# Nanobody designs against a mycobacterial YCII-related domain-containing protein

Target, a YCII-related domain-containing protein from Mycobacterium: MAEFVFAYRMPENYQMGETDVREAWQAWFAGMGEDLLDMGKPAAAAETVGRCGNATWLGGFSIIRANSAEKALEIARRCPGLASGGGVEVATLLDLR

Starting nanobody, numbered sequentially along the chain: EVQLVESGGGLVQAGGSLRLSCAASGSVSSDDVMGWYRQAPGKQRVVVASISYAGFTLYSNSVKGRFTISRDNAKNTVYLQMNSLKPEDTAVYYCWLQRGWFESYWGQGTQVTVSS

None of these binders was made or tested; all structures and binding effects are predictions.

## Peripheral positions in CDR2 and CDR3

In trial 1, the binder substitution Thr57Asn left predicted binding essentially unaltered. Neither side chain at this CDR2 position made steady contact with the target. The starting design remained the reference, meaning the best design so far.

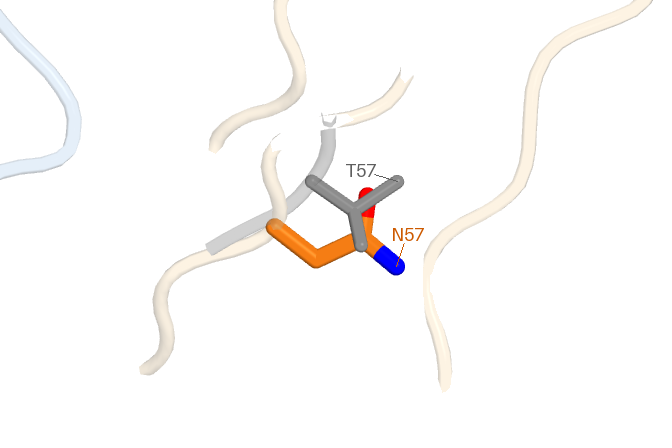
Thr57Asn, with the old side chain gray and the new one orange; target residues, blue in these close-ups, are too distant to appear here. These views use one predicted model apiece and draw its polar contacts as dashes; the description keeps to bonds found in a majority of the models.

Once Ser104Arg was introduced in trial 2, the nanobody became a weaker predicted binder. The CDR3 serine had only grazed the target's Met16 and Gly17, and the variant could not be placed reliably on the target. Arginine's bulk or charge may have been unsuitable there.

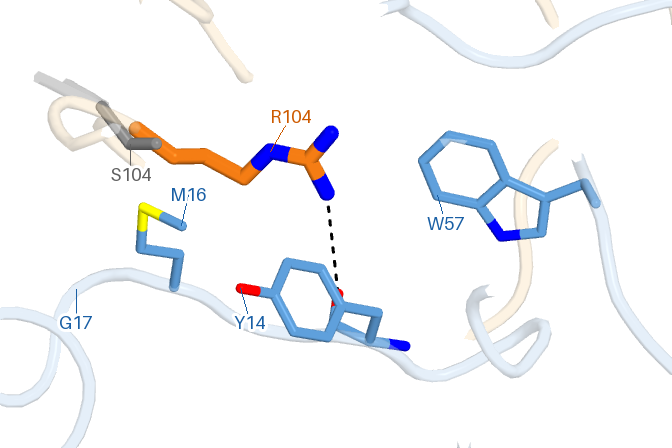
Ser104Arg with target Tyr14, Met16, Gly17 and Trp57.

Leu58Asn, in trial 3, made little difference to modelled binding. In CDR2, leucine had brushed the target's Ala45, and asparagine rested against it more fully. The closer contact brought no clear benefit, so the reference stood.

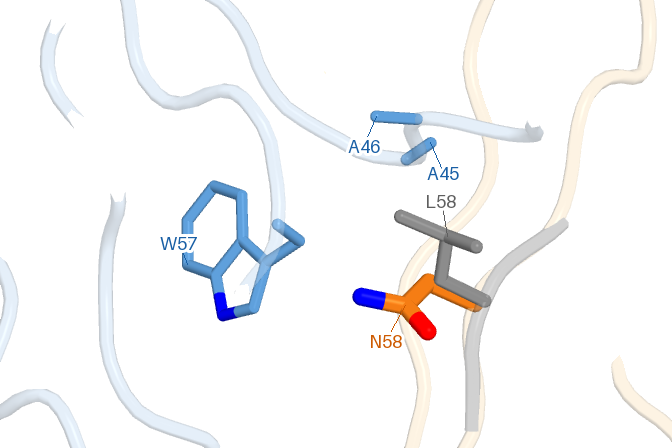
Leu58Asn with target Ala45, Ala46 and Trp57, the old binder overlaid on the new pose.

## CDR3 and the target's aromatic patch

The Ser50Gly/Phe102Leu variant of trial 4 was expected to bind less tightly than the reference. Ser50 in CDR2 had lightly touched the target's Ala45, while Phe102 in CDR3 had lain against target Arg22, Trp25, Gln26 and Phe29. No dependable pose emerged. Losing an aromatic ring on that helical surface was a plausible cause, but the two substitutions were not separated.

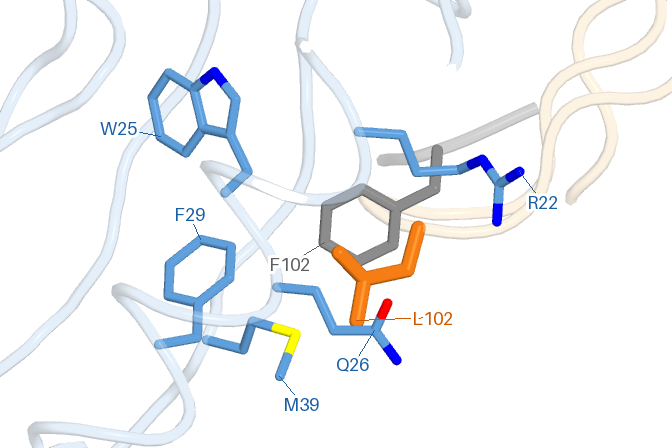
Phe102Leu with target Arg22, Trp25, Gln26, Phe29 and Met39.

Trial 5, Gln98Pro, produced about the same predicted binding as the reference. Proline kept only a slight touch on the target's Met16, where glutamine had packed. Binder Trp101 lost its hydrogen bond to the target's Gly40 backbone, while binder Val47 gained contact with target Glu12, perhaps in compensation. The substitution was not kept.

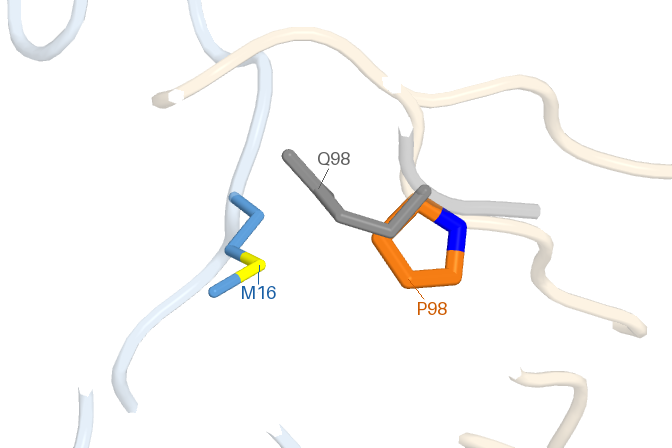
Gln98Pro with target Met16.

With Trp101Phe in trial 6, the nanobody became a weaker binder in the prediction. Tryptophan had nestled against the target's Tyr8, Phe29 and Met39 through Pro42, hydrogen bonding to the Gly40 backbone. Phenylalanine is smaller and lacks the indole NH, and it gave no convincing complex. Aromatic character alone seemed insufficient.

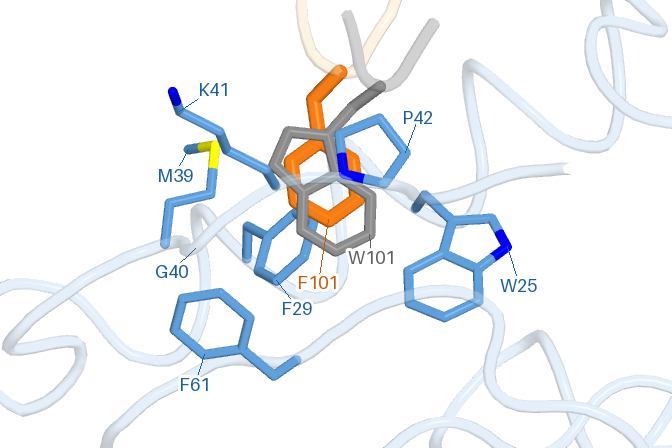
Trp101Phe with target Trp25, Phe29, Met39, Gly40, Lys41, Pro42 and Phe61.

Trp101Asn, in trial 7, made computed binding worse. Asparagine can donate a hydrogen bond but cannot cover the same largely nonpolar surface, and the pose was again uncertain. Together, the two variants suggested that this site needed the large indole ring, so Trp101 stayed.

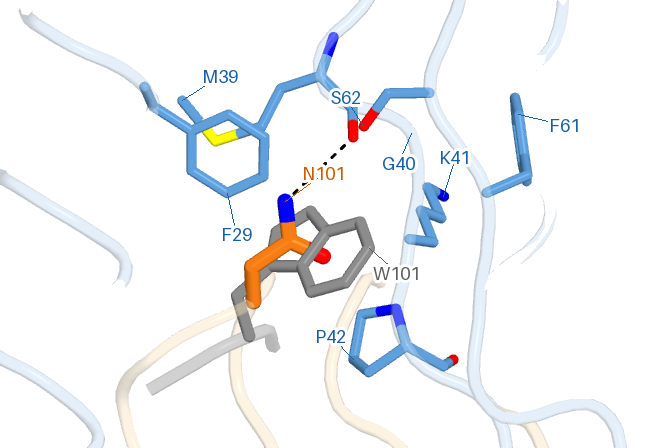
Trp101Asn with target Phe29, Met39, Gly40, Lys41, Pro42, Phe61 and Ser62.

## CDR2 along the target's Ala44–Glu47 loop

The Leu58Ile variant of trial 8 was predicted to bind less tightly than the reference. Leucine's marginal contact with target Ala45 did little to explain why the isomer had no reliable pose. Since asparagine had been tolerated, branching close to the backbone may have been the difficulty.

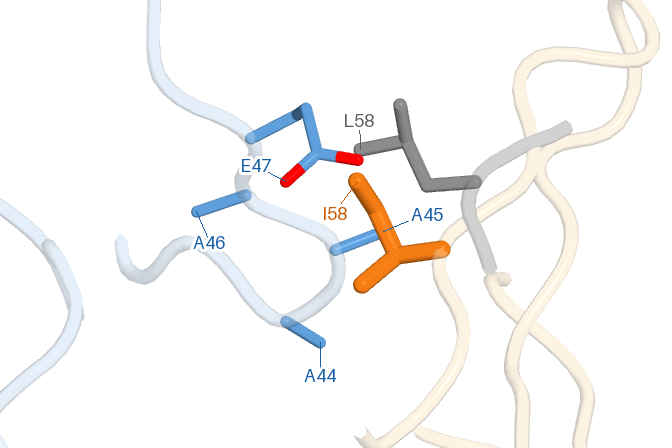
Leu58Ile with target Ala44, Ala45, Ala46 and Glu47.

In trial 9, Ser50Thr produced tighter predicted binding and became the reference. Threonine, like serine, only skimmed the target's Ala45, and the contact changes lay elsewhere. The binder's framework Tyr37 gained a hydrogen bond to the target's Gly17 backbone, and both it and binder Arg45 met target Glu18, while binder Phe102 left target Arg22. The added methyl group may have adjusted how the nanobody sat.

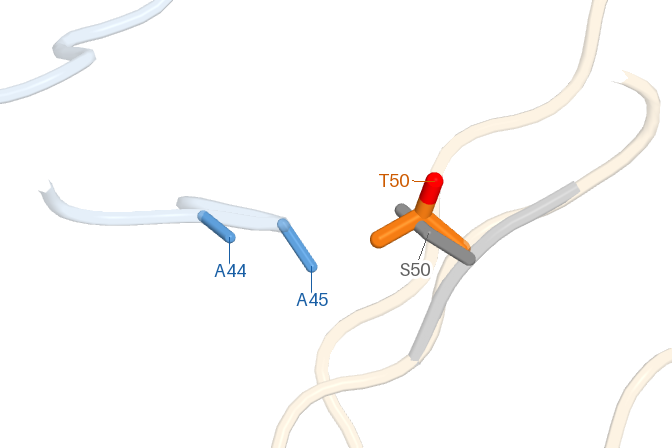
Ser50Thr with target Ala44 and Ala45, the old binder overlaid on the new pose.

Once Leu58Arg was added in trial 10, the design became a tighter modelled binder and the new reference. Leucine had by then been lying against the target's Trp57. Arginine kept that contact, added target Ala45 and hydrogen bonded to the target's Glu12 backbone, probably because it combines a long aliphatic stem with a polar tip.

Binder Thr50 also gained a hydrogen bond to the target's Ala44 backbone, and binder Asn61 bonded through its own backbone to target Glu12. Binder Tyr37 lost contact with target Glu18, and binder Ser104 lost a hydrogen bond to target Arg22.

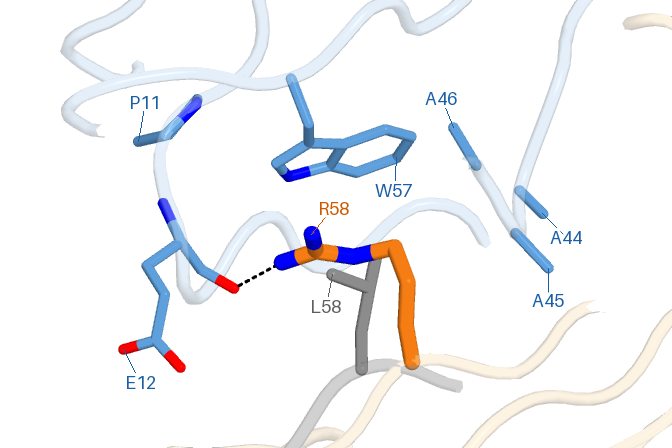
Leu58Arg with target Pro11, Glu12, Ala44, Ala45, Ala46 and Trp57.

Thr57Ser, in trial 11, left the design binding much as before in the prediction. Both side chains sat at the fringe of the target's Ala45, Ala46 and Glu47. Binder Arg58 lost its hydrogen bond to the target's Glu12 backbone without evident cost, a caution against relying on any single modelled bond. Thr57 was retained.

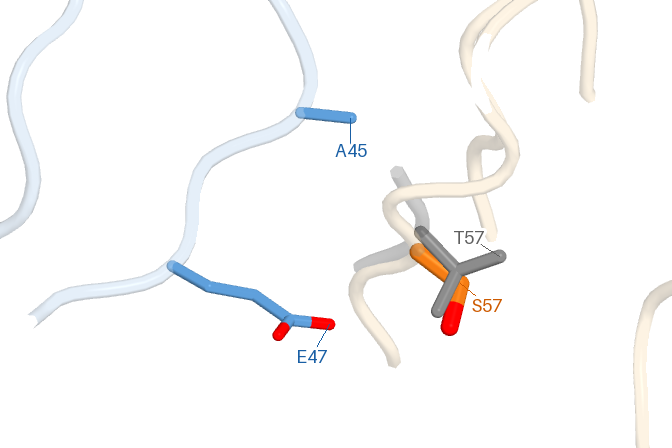
Thr57Ser with target Ala45 and Glu47.

## CDR3 and CDR2 beside target Pro42 and Ala46

The Gly100Tyr variant of trial 12 was expected to bind less tightly than the reference. Like glycine, the new CDR3 tyrosine scarcely reached the target's Pro42. Binder Thr57 gained a backbone hydrogen bond to target Glu47, but binder Val46 and Val47 came away from target Gln15, and binder Phe56 from target Ala46. The loop may have needed glycine's conformational freedom, so Gly100 stayed.

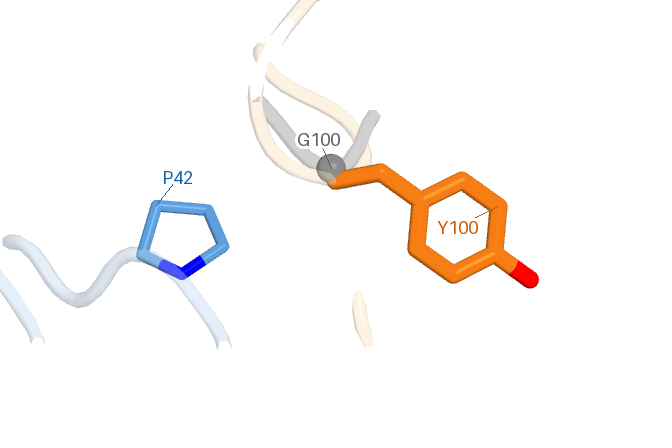
Gly100Tyr with target Pro42.

Trial 13, Phe56Ile, gave tighter computed binding and was carried forward. Phenylalanine in CDR2 had covered the target's Ala45, Ala46 and Glu47, whereas isoleucine rested on the alanines alone. A compact aliphatic group may have suited those small residues, although the contacts did not explain the gain.

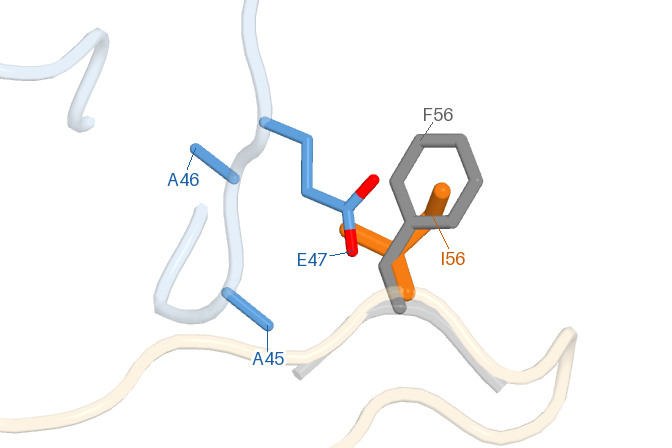
Phe56Ile with target Ala45, Ala46 and Glu47.

## Binder positions 50, 57, 58 and 104

With Thr50Ile in trial 14, the design became a far weaker predicted binder. Isoleucine touched the target's Ala44 but could not make threonine's hydrogen bond to its backbone. Binder Trp96 also lost contact with that alanine, although binder Asn61 gained a hydrogen bond to target Glu12. The missing hydroxyl, the extra bulk or both probably accounted for the drop.

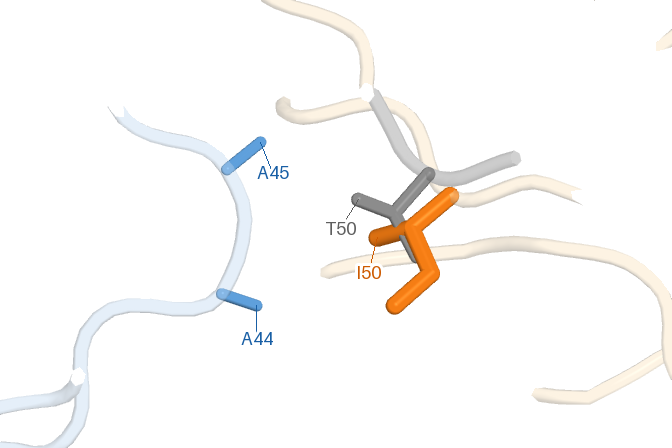
Thr50Ile with target Ala44 and Ala45.

Thr50Ser/Thr57Asn, in trial 15, made no clear difference to modelled binding and was not adopted. Serine preserved the hydrogen bond to the target's Ala44 backbone, consistent with a role for the hydroxyl. Thr57 had been hydrogen bonding to target Glu47 in this reference, and asparagine did so through its backbone. Binder Trp96 lost contact with target Ala44, and binder Trp101 lost a hydrogen bond to the target's Met39 backbone.

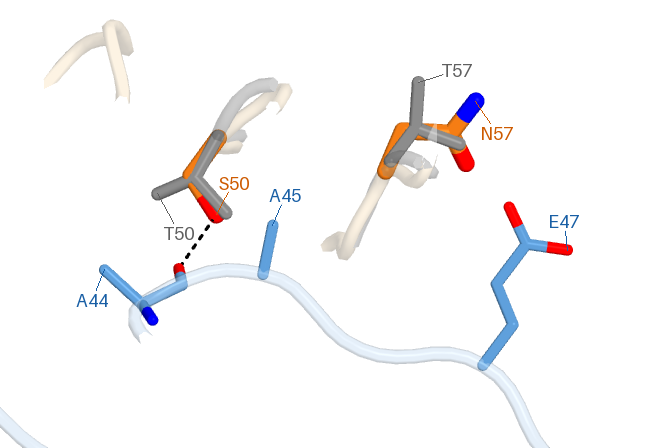
Thr50Ser/Thr57Asn with target Ala44, Ala45 and Glu47.

The Arg58Leu variant of trial 16 was predicted to bind far less tightly than the reference. Leucine touched target Ala45 in place of arginine's contacts with target Trp57 and the Glu12 backbone, and the nanobody shifted. Binder Val33 left target Ala44, binder Tyr37 lost a hydrogen bond to the target's Met16 backbone, and binder Arg45 lost a salt bridge with target Glu18. Arg58 thus appeared to anchor the whole pose, and it stayed.

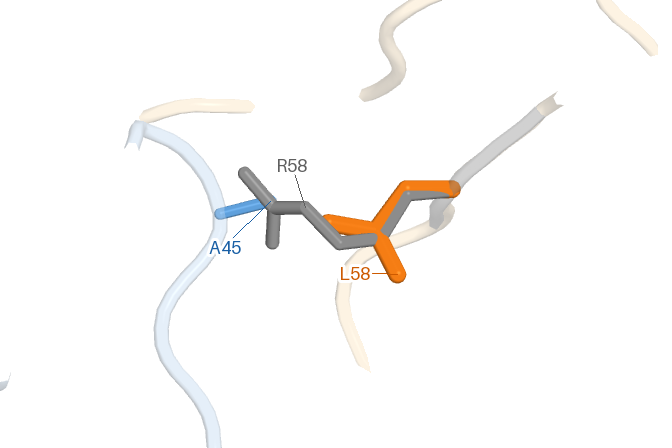
Arg58Leu with target Ala45, the old binder overlaid on the new pose.

In trial 17, Thr57Asn/Ser104Asp produced tighter predicted binding and became the reference. Asn57 again used its backbone to bond to target Glu47. Ser104 had packed against target Gly17, whereas aspartate only grazed target Gln15 and Gly17.

In the framework, binder Val46 moved from target Gln15 to Asn13, and binder Val47 gained contact with target Glu12 and a backbone hydrogen bond to target Asn13. The bonds from binder Tyr37 to target Met16 and from binder Arg45 to target Glu18 were lost. Asn57 had brought no gain earlier, but Asp104 was never tried alone, so the improvement could only be assigned to the pair.

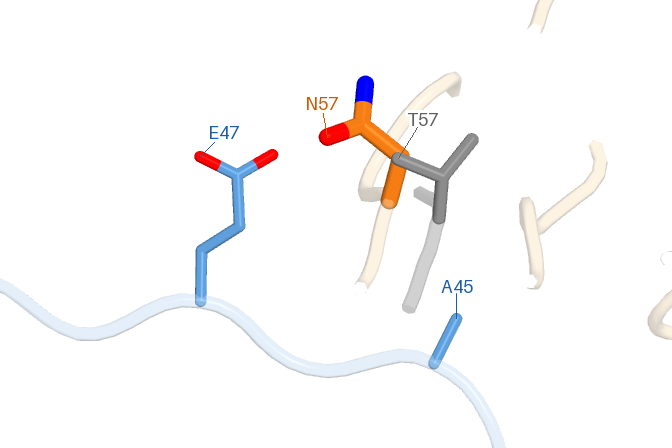
Thr57Asn with target Ala45 and Glu47.

## What the predictions favor at this target

The best design carried Ser50Thr/Phe56Ile/Thr57Asn/Leu58Arg/Ser104Asp. It had a confidently modelled interface and was predicted to bind far better than the start.

Final sequence: EVQLVESGGGLVQAGGSLRLSCAASGSVSSDDVMGWYRQAPGKQRVVVATISYAGINRYSNSVKGRFTISRDNAKNTVYLQMNSLKPEDTAVYYCWLQRGWFEDYWGQGTQVTVSS

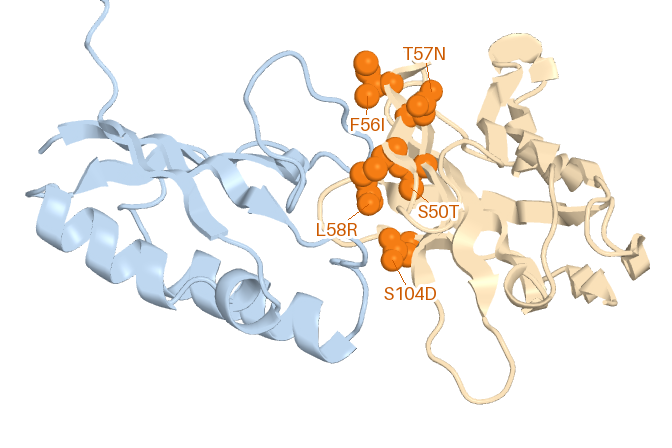
The whole final complex, with the target pale blue, the binder pale orange and the side chains that differ from the start as orange spheres.

In the binder's CDR3, the predictions favored tryptophan at 101, against target Tyr8, Met16, Phe29 and Met39 through Pro42. Phe102 covered the adjoining helical surface around target Trp25, though its importance was never isolated.

In CDR2, they favored a small hydroxyl side chain at 50 for the target's Ala44 backbone, isoleucine at 56 over target Ala45 and Ala46, and arginine at 58 spanning target Trp57 and Glu12. Position 57 accepted several small polar residues, with Asn57/Asp104 favored as a pair. Framework residues Tyr37, Val46, Val47, Asn61 and Trp106 completed the interface along the target's Glu12–Gln15 loop.

The predictions argued against smaller replacements for the binder's Trp101, isoleucine at 50, leucine or isoleucine at 58, tyrosine at 100 and arginine at 104.